Target, a DUF4160 domain-containing protein from Leptolyngbyaceae: MGNVLTADGFRFFMPSNDHEPNHVHVEKGEFATKIDISGDQAILMKGEESKRTAKDPKLRKKALRLANTYLQTLKEEWRLRQ

Starting binder, a nanobody: QVQLQESGGGLVQAGGSLRLSCAASGSTSIGLFSGWYRQAPGKLRELVAAIHRSGSTYYADSVKGRFTISRDNAKNTVYLQMNSLKAEDTAVYYCNALPRRSGNLQEYWGQGTQVTVSS

Predicted structure:
Amino acid sequence: MGNVLTADGFRFFMPSNDHEPNHVHVEKGEFATKIDISGDQAILMKGEESKRTAKDPKLRKKALRLANTYLQTLKEEWRLRQ
Amino acid sequence: QVQLQESGGGLVQAGGSLRLSCAASGSTSIGLFSGWYRQAPGKLRELVAAIHRSGSTYYADSVKGRFTISRDNAKNTVYLQMNSLKAEDTAVYYCNALPRRSGNLQEYWGQGTQVTVSS
């Protein structure tokens, strides 16, 4: 699992050998979640909204905004890592 | 160390044109993504235009048809051609880019350049 992007203190990284939809992990301090990047918008992976590490609403909103801003870039990085 | 330097801002009459440049140094390339943002006093910074290495572009609705983003990879430079300028385009314009550092993309920002459109 390698680091892909750092923006606004958030680290985005991608798993190796994953059976889930195309996604990226994101963290900042104790905040951590997985974001689905397979569609036209970046959204939380199923089940992430209820996880303790993903509950901070301000950090969640910022992480999703960054993922949507850089969605095409994240998709390209995903392809390069396959 | 990567540095982004904007140039081309200034004072211009409504209906006029400016061309902003954003040159990257200390990197082999500006990376996969480059964007122009603007921030007017009392407002949030907004993405105005972006260009991906593939050539894909994005424009905010308020600037479509008037602004054109382009990149010159040989010069590590991104341009924003701003035509038919309006008073509401007055703002500090910032460029950003995602150069690759140590295998990873890192977000970098320029210092900003003022664009002032007079009536």

The site combines a target strand, N3 to A7, and the adjoining loop residue D8 with a helical surface that includes T69, Y70, Q72, T73, E76 and E77. The nanobody approaches it with its three binding loops, CDR1, CDR2 and CDR3. Residues are numbered sequentially along each chain, without an antibody numbering scheme. All structures and outcomes here come from a model's predictions, and none has been measured. Each round mutates the best design so far and is compared with it.

Q: What does L32R, in CDR1, do to the starting design?

A: It comes out behind in the prediction. The binder's L32 rests against target T73, E76 and E77. Arginine might seem a natural partner for those glutamates, but the model cannot place the mutant reliably, so there is no evidence of a salt bridge.

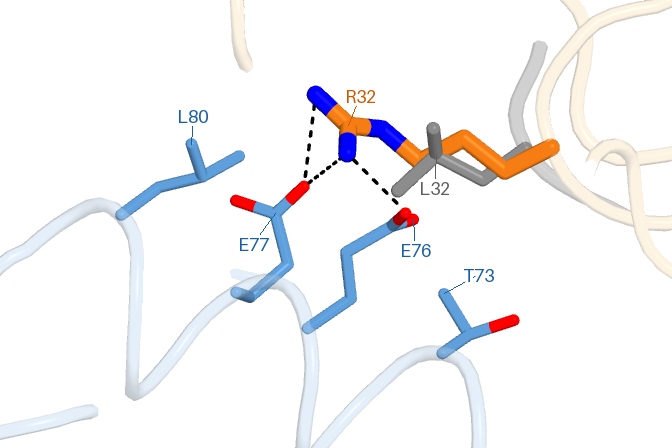
L32R near target T73, E76 and E77, with the old side chain gray, the new one orange and the target's residues blue. Each close-up shows one of several predicted models, with close polar atoms joined by dashes; some don't hold up in repeat predictions, and the text doesn't count them.

Q: How does N96F/L98I/E107D, all in CDR3, fare?

A: Computed binding goes down sharply, and the binding position becomes uncertain. Binder N96 and E107 both hydrogen-bond to target Y70, while L98 lies against target L5, Y70 and T73. Phenylalanine cannot replace that hydrogen bond and aspartate has a shorter reach, though the individual effects cannot be separated here.

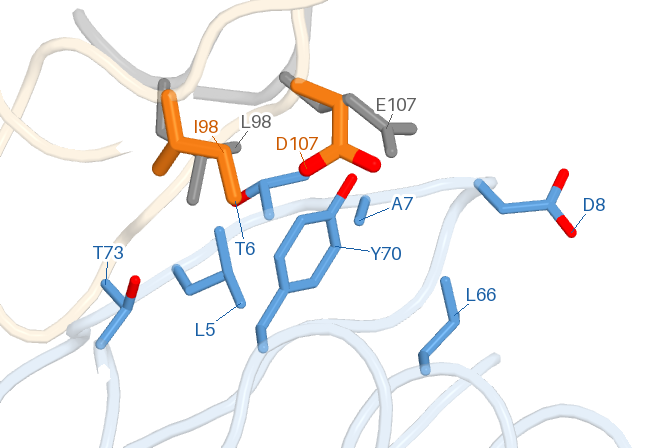
E107D and L98I, superposed beside target L5, T6, A7 and Y70.

Q: What about H52N/S54T in CDR2, together with G103Y in CDR3?

A: The variant is much less likely to bind, by the model. Binder H52 sits against target Q72 and T73 and hydrogen-bonds to E76, while S54 and G103 only graze target Q72 and R81. A shorter residue at 52 or a less flexible CDR3 could be responsible, but there is no dependable structure to check.

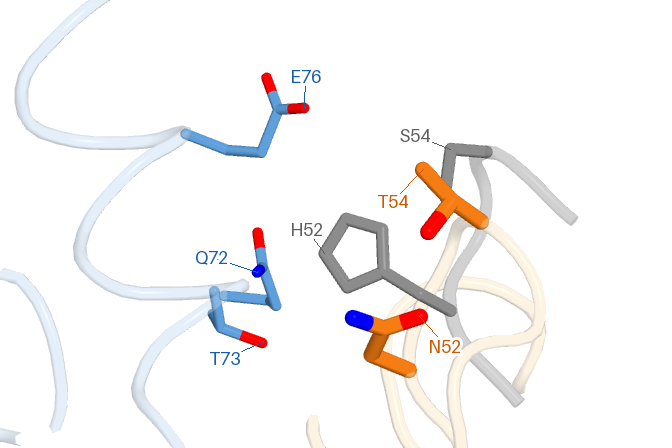
H52N and S54T near target Q72, T73 and E76.

Q: What happens with L32Y/S54M/L98W, one mutation in each loop?

A: This is expected to hurt badly, and no convincing complex emerges. All three side chains grow. Tryptophan may be too large for the space the binder's L98 occupies among target L5, Y70 and T73, although the other mutations could contribute.

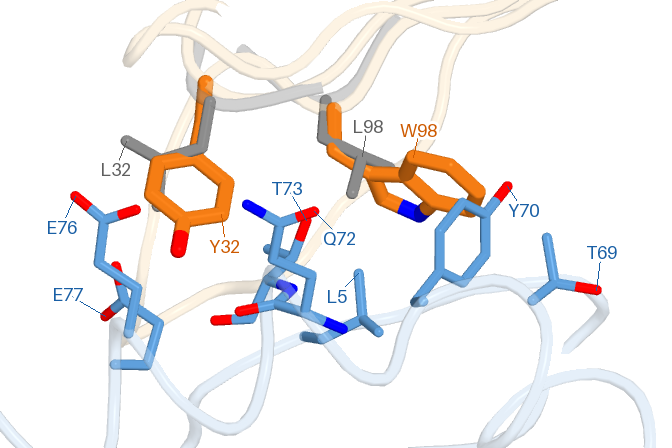
L98W and L32Y, superposed beside target L5, Y70, T73 and E77.

Q: How does S54Y/S56L/N96M compare?

A: It falls far behind in the prediction, with no settled placement. Binder S56 hydrogen-bonds to target Q72, and N96 to target Y70. Leucine and methionine give up those polar groups, while tyrosine adds bulk at the edge of the site.

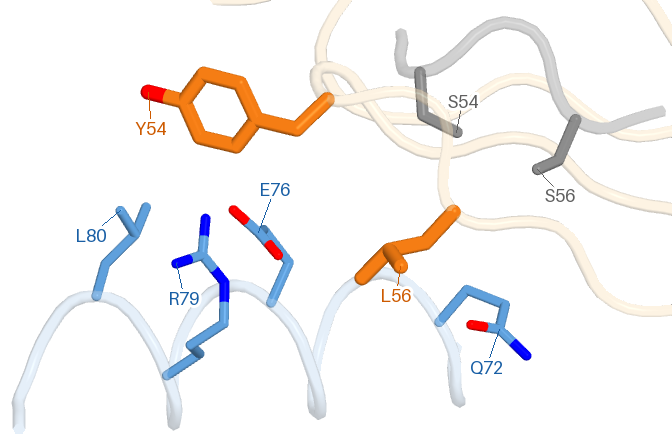
S54Y and S56L near target Q72, E76 and R79.

Q: What is the effect of E107L alone?

A: Computed binding drops steeply, and the model loses track of where the binder sits. Binder E107 pairs its backbone with target T6, leans on A7 and hydrogen-bonds to Y70. Leucine has the same backbone groups but no carboxylate, which suggests that the side chain's polar tip matters.

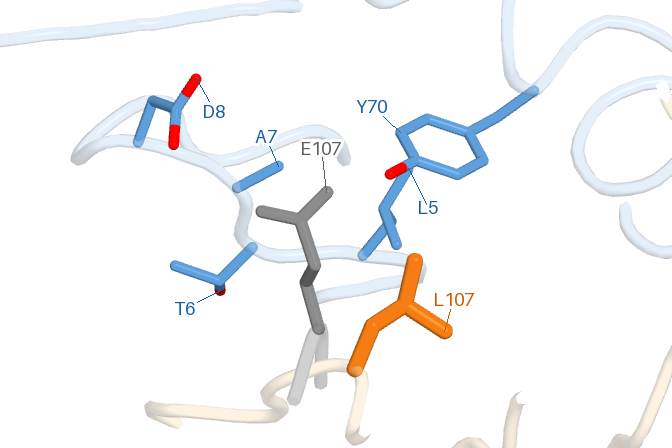
E107L beside target T6, A7, D8 and Y70.

Q: And L98I by itself?

A: It is expected to hurt, and its placement is unreliable. Isoleucine matches leucine in size and is similarly hydrophobic, but branches closer to the backbone. The fit against target L5, Y70 and T73 therefore seems sensitive to shape.

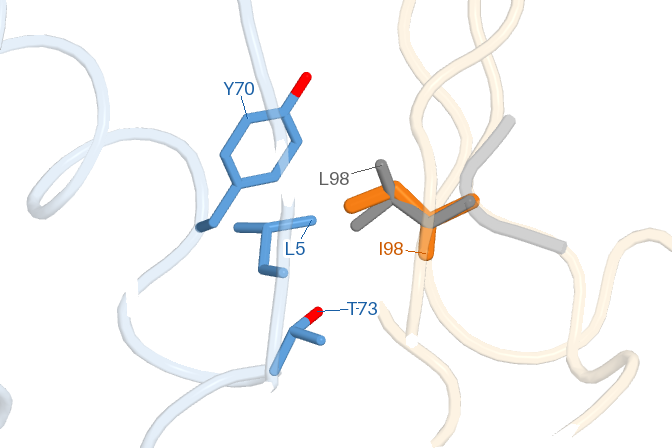
L98I beside target L5, Y70 and T73.

Q: What does the model make of F33Y/S56F/L98P?

A: It finds binding much less likely and offers no trustworthy arrangement. The binder's F33 ring, which lies against target Y70, gains a hydroxyl, and S56 loses the group that bonds to target Q72. Proline at 98 shortens a packing side chain and constrains the CDR3 backbone.

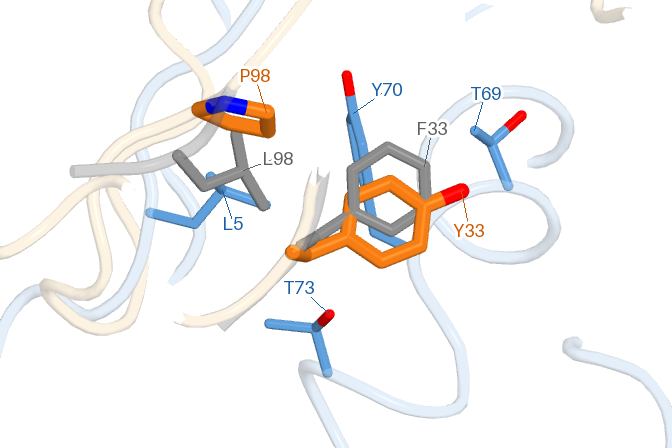
F33Y and L98P, superposed beside target L5, T69 and Y70.

Q: How does L98M fare?

A: It comes out behind in the prediction, again without a clear position. Methionine is hydrophobic, but unbranched and flexible. Together with L98I, this suggests that the patch around target L5 and Y70 suits leucine's particular shape.

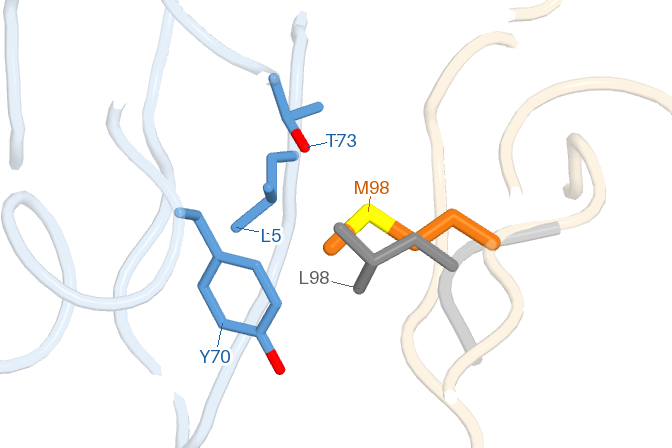
L98M beside target L5, Y70 and T73.

Q: What does N104V, in CDR3, do?

A: Computed binding goes up sharply, making this the best design so far. Binder N104 touches target N3, whereas valine also reaches L5. Valine is hydrophobic and favors an extended backbone, so it may steady the neighboring stretch that pairs with the target strand. Elsewhere, binder E107 gains a hydrogen bond to the backbone of target D8, and H52 loses its bond to target E76.

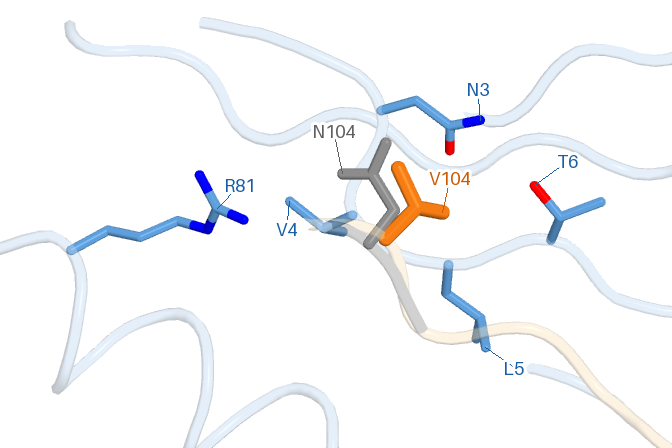
N104V beside target N3, V4 and L5.

Q: With V104 in place, what follows from H52F/L98R/V104E?

A: The variant is expected to bind far less well, and cannot be placed with confidence. Binder H52, now resting on target Q72, loses its polar character. Positions 98 and 104 both acquire charges where they meet target L5, probably a poor match for that hydrophobic side chain.

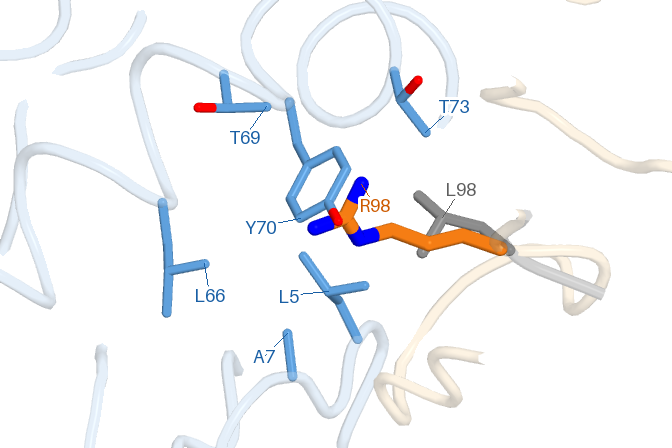
L98R, superposed beside target L5, Y70 and T73.

Q: How about H52Q/Y58T/Q106H?

A: It comes out ahead in the prediction, and all three mutations are kept. Binder Q52 retains histidine's contact with target Q72 and adds a hydrogen bond to T73, plausibly thanks to its flexible amide. Position 58 has no lasting target contact either way, and 106 still only brushes target T6. The new bond is a possible explanation, but Q52 is not tested alone.

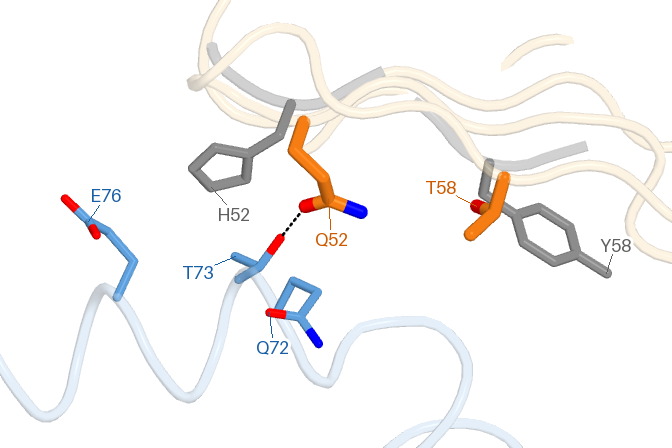
H52Q and Y58T, with target Q72, T73 and E76.

Q: What comes of L32H/Q52N/H106Q?

A: Computed binding stays about level, so the best design so far stands. The shorter asparagine at binder position 52 loses the bond to target T73 and only skims Q72. Positions 32 and 106 keep their faint contacts with target T73 and T6. Either that hydrogen bond is dispensable or the other mutations offset its loss.

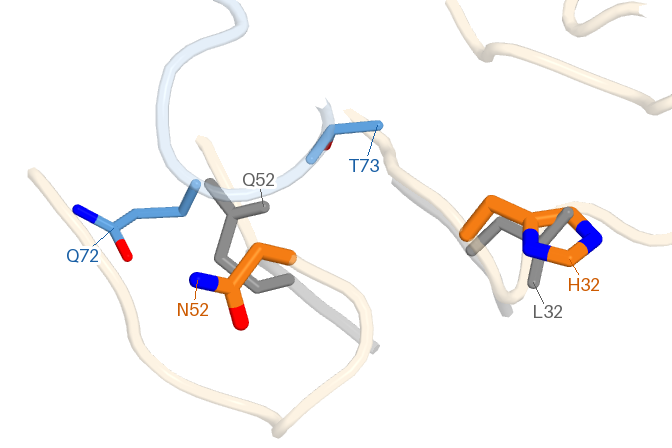
Q52N and L32H near target Q72 and T73.

Q: What does L32H/R53K/P99Y do?

A: It is expected to help, and the whole set is carried forward. Binder H32 lightly touches target E77 as well as T73, and F33 gains contact with target T69. However, K53 loses arginine's salt bridge to target E76, and Q52 no longer rests on target Q72. Position 99 has no consistent target contact before or after. These contacts do not readily explain the gain.

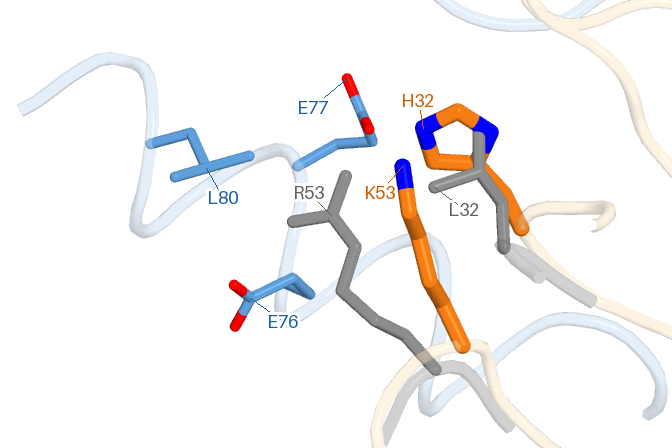
R53K and L32H near target E76, E77 and L80.

Q: How does H32L/S34M/Q52H compare?

A: It lands far behind in the prediction. Binder H52 gives up the bond to target T73 and instead packs against and hydrogen-bonds to Q72, which binder S56 also bonds to. Position 32 keeps its light contacts, and 34 stays out of steady contact. The interface does not account for so large a drop; the bulkier M34 might disturb the nanobody itself.

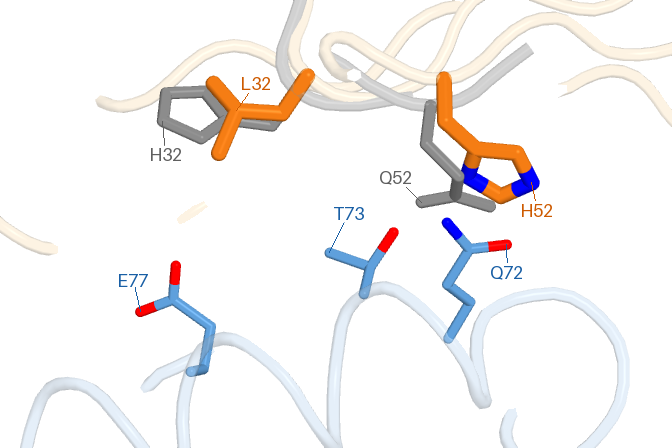
Q52H and H32L near target Q72, T73 and E77.

Q: What is the result of F33R/L105I/E107A?

A: The binder is much less likely to bind, by the model. Its R33 leaves target T69 and Y70 and merely grazes T73, while A107 touches Y70 but cannot hydrogen-bond to it. I105 preserves leucine's backbone bonds to target V4 and T6 and its packing on L5 and E77. Binder Y37 and W109 pick up contacts at target T69, and W109 bonds to Y70, but Q52 loses target T73 and L98 loses L5. Strand pairing alone appears insufficient.

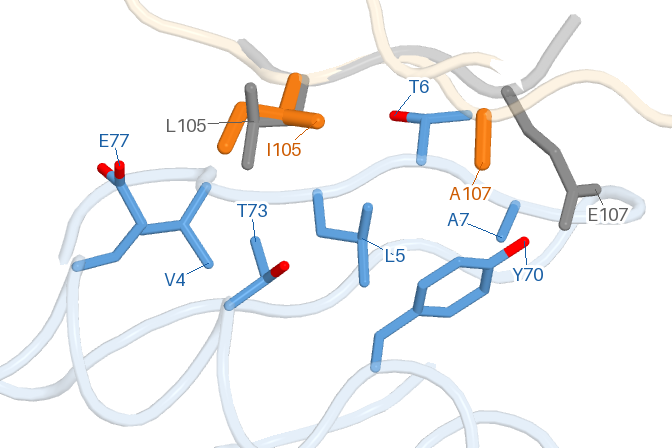
L105I and E107A beside target V4, L5, T6 and Y70.

Q: And V104M/L105V/E107G?

A: Computed binding goes down a long way. Binder M104 trades contact with target L5 for V4, while V105 keeps the strand pairing and adds contact with T73. G107 retains only its backbone bond to target T6, losing A7 and Y70. Binder L98 shifts from target L5 to T73, Q52 swaps its T73 bond for packing on Q72, and H106 bonds to T6. Poorer coverage of target L5 and Y70 may outweigh the new contacts.

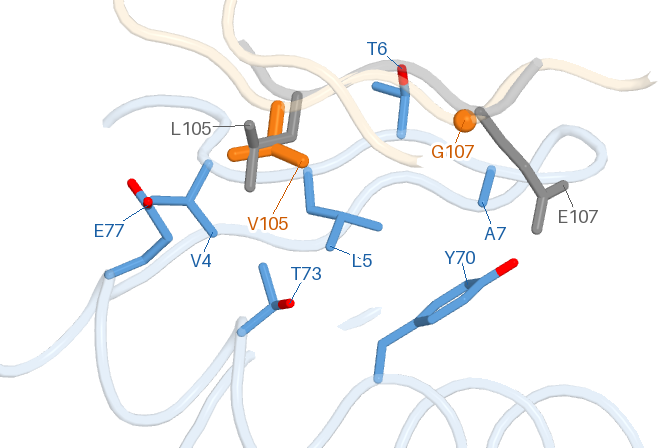
L105V and E107G beside target L5, T6, A7 and Y70.

Q: What happens with N96I/H106L/E107L?

A: This is expected to hurt greatly, and the nanobody adopts a different pose. Binder positions 96 and 107 lose their hydrogen bonds to target Y70 and end up by T73. The backbone bond from 107 to target T6 also disappears, and L106 has no steady contact. The polar groups around Y70 may help fix the binder's orientation.

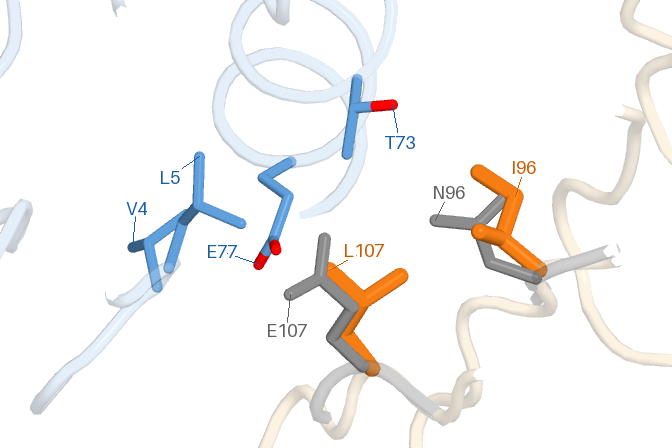
E107L and N96I, superposed beside target V4, L5, T73 and E77.

Q: How does F33Y/L98N/L105P fare?

A: It trails far behind in the prediction, with no credible pose. Proline lacks the backbone NH that binder L105 can offer in pairing with target V4 and T6. Asparagine at 98 also puts a polar group against target L5, and the ring at 33 gains a hydroxyl near target T69 and Y70. Any of these could contribute.

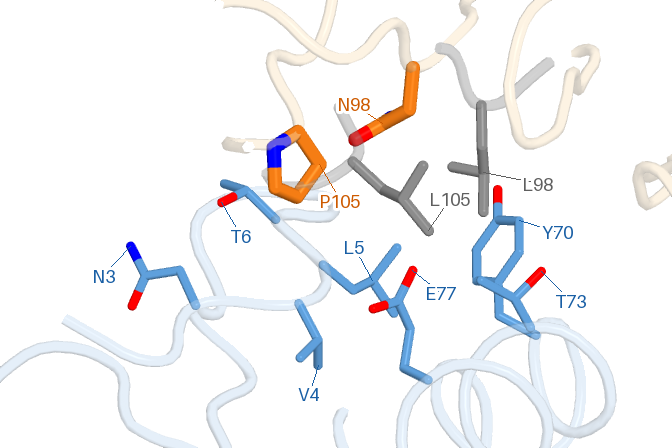
L105P and L98N beside target V4, L5, T6 and Y70.

The best design overall carries L32H/H52Q/R53K/Y58T/P99Y/N104V/Q106H. It comes out far ahead of the start in the prediction, with a confidently modelled interface.

Final sequence: QVQLQESGGGLVQAGGSLRLSCAASGSTSIGHFSGWYRQAPGKLRELVAAIQKSGSTTYADSVKGRFTISRDNAKNTVYLQMNSLKAEDTAVYYCNALYRRSGVLHEYWGQGTQVTVSS

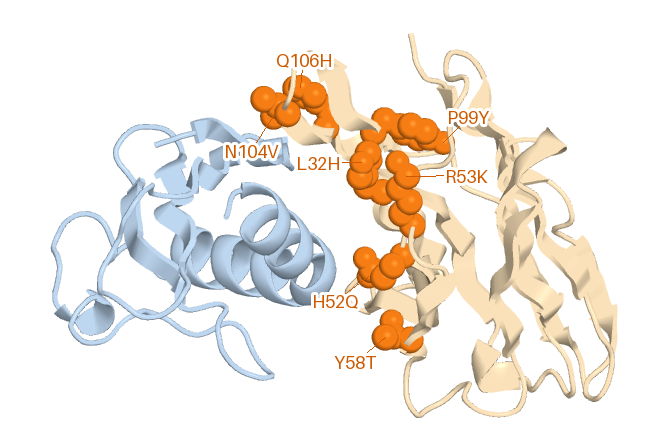
The final complex, with the target pale blue, the binder pale orange and the side chains that differ from the start as orange spheres.

For this target, the predictions favor a CDR3 that runs alongside the strand, with the backbones of binder L105 and E107 bonding to target V4 and T6. Target L5 is best covered by hydrophobic side chains: leucine at binder positions 98 and 105, and valine at 104, the only gain traced to a single mutation. Target Y70 appears to want both packing, from binder F33 and L98, and hydrogen bonds, from N96 and E107. Along the helix, binder R100 forms a salt bridge with target E77 and Q52 bonds to T73, though the need for either is unproven. The salt bridge to target E76 can be given up in a design that still improves.

The predictions argue against replacing the binder's L98, even with a close relative, removing the carboxylate at 107, or putting arginine at 32. On the weaker evidence of combined mutations, they also discourage hydrophobic residues at 96, charges against target L5, and proline in the stretch that pairs with the strand.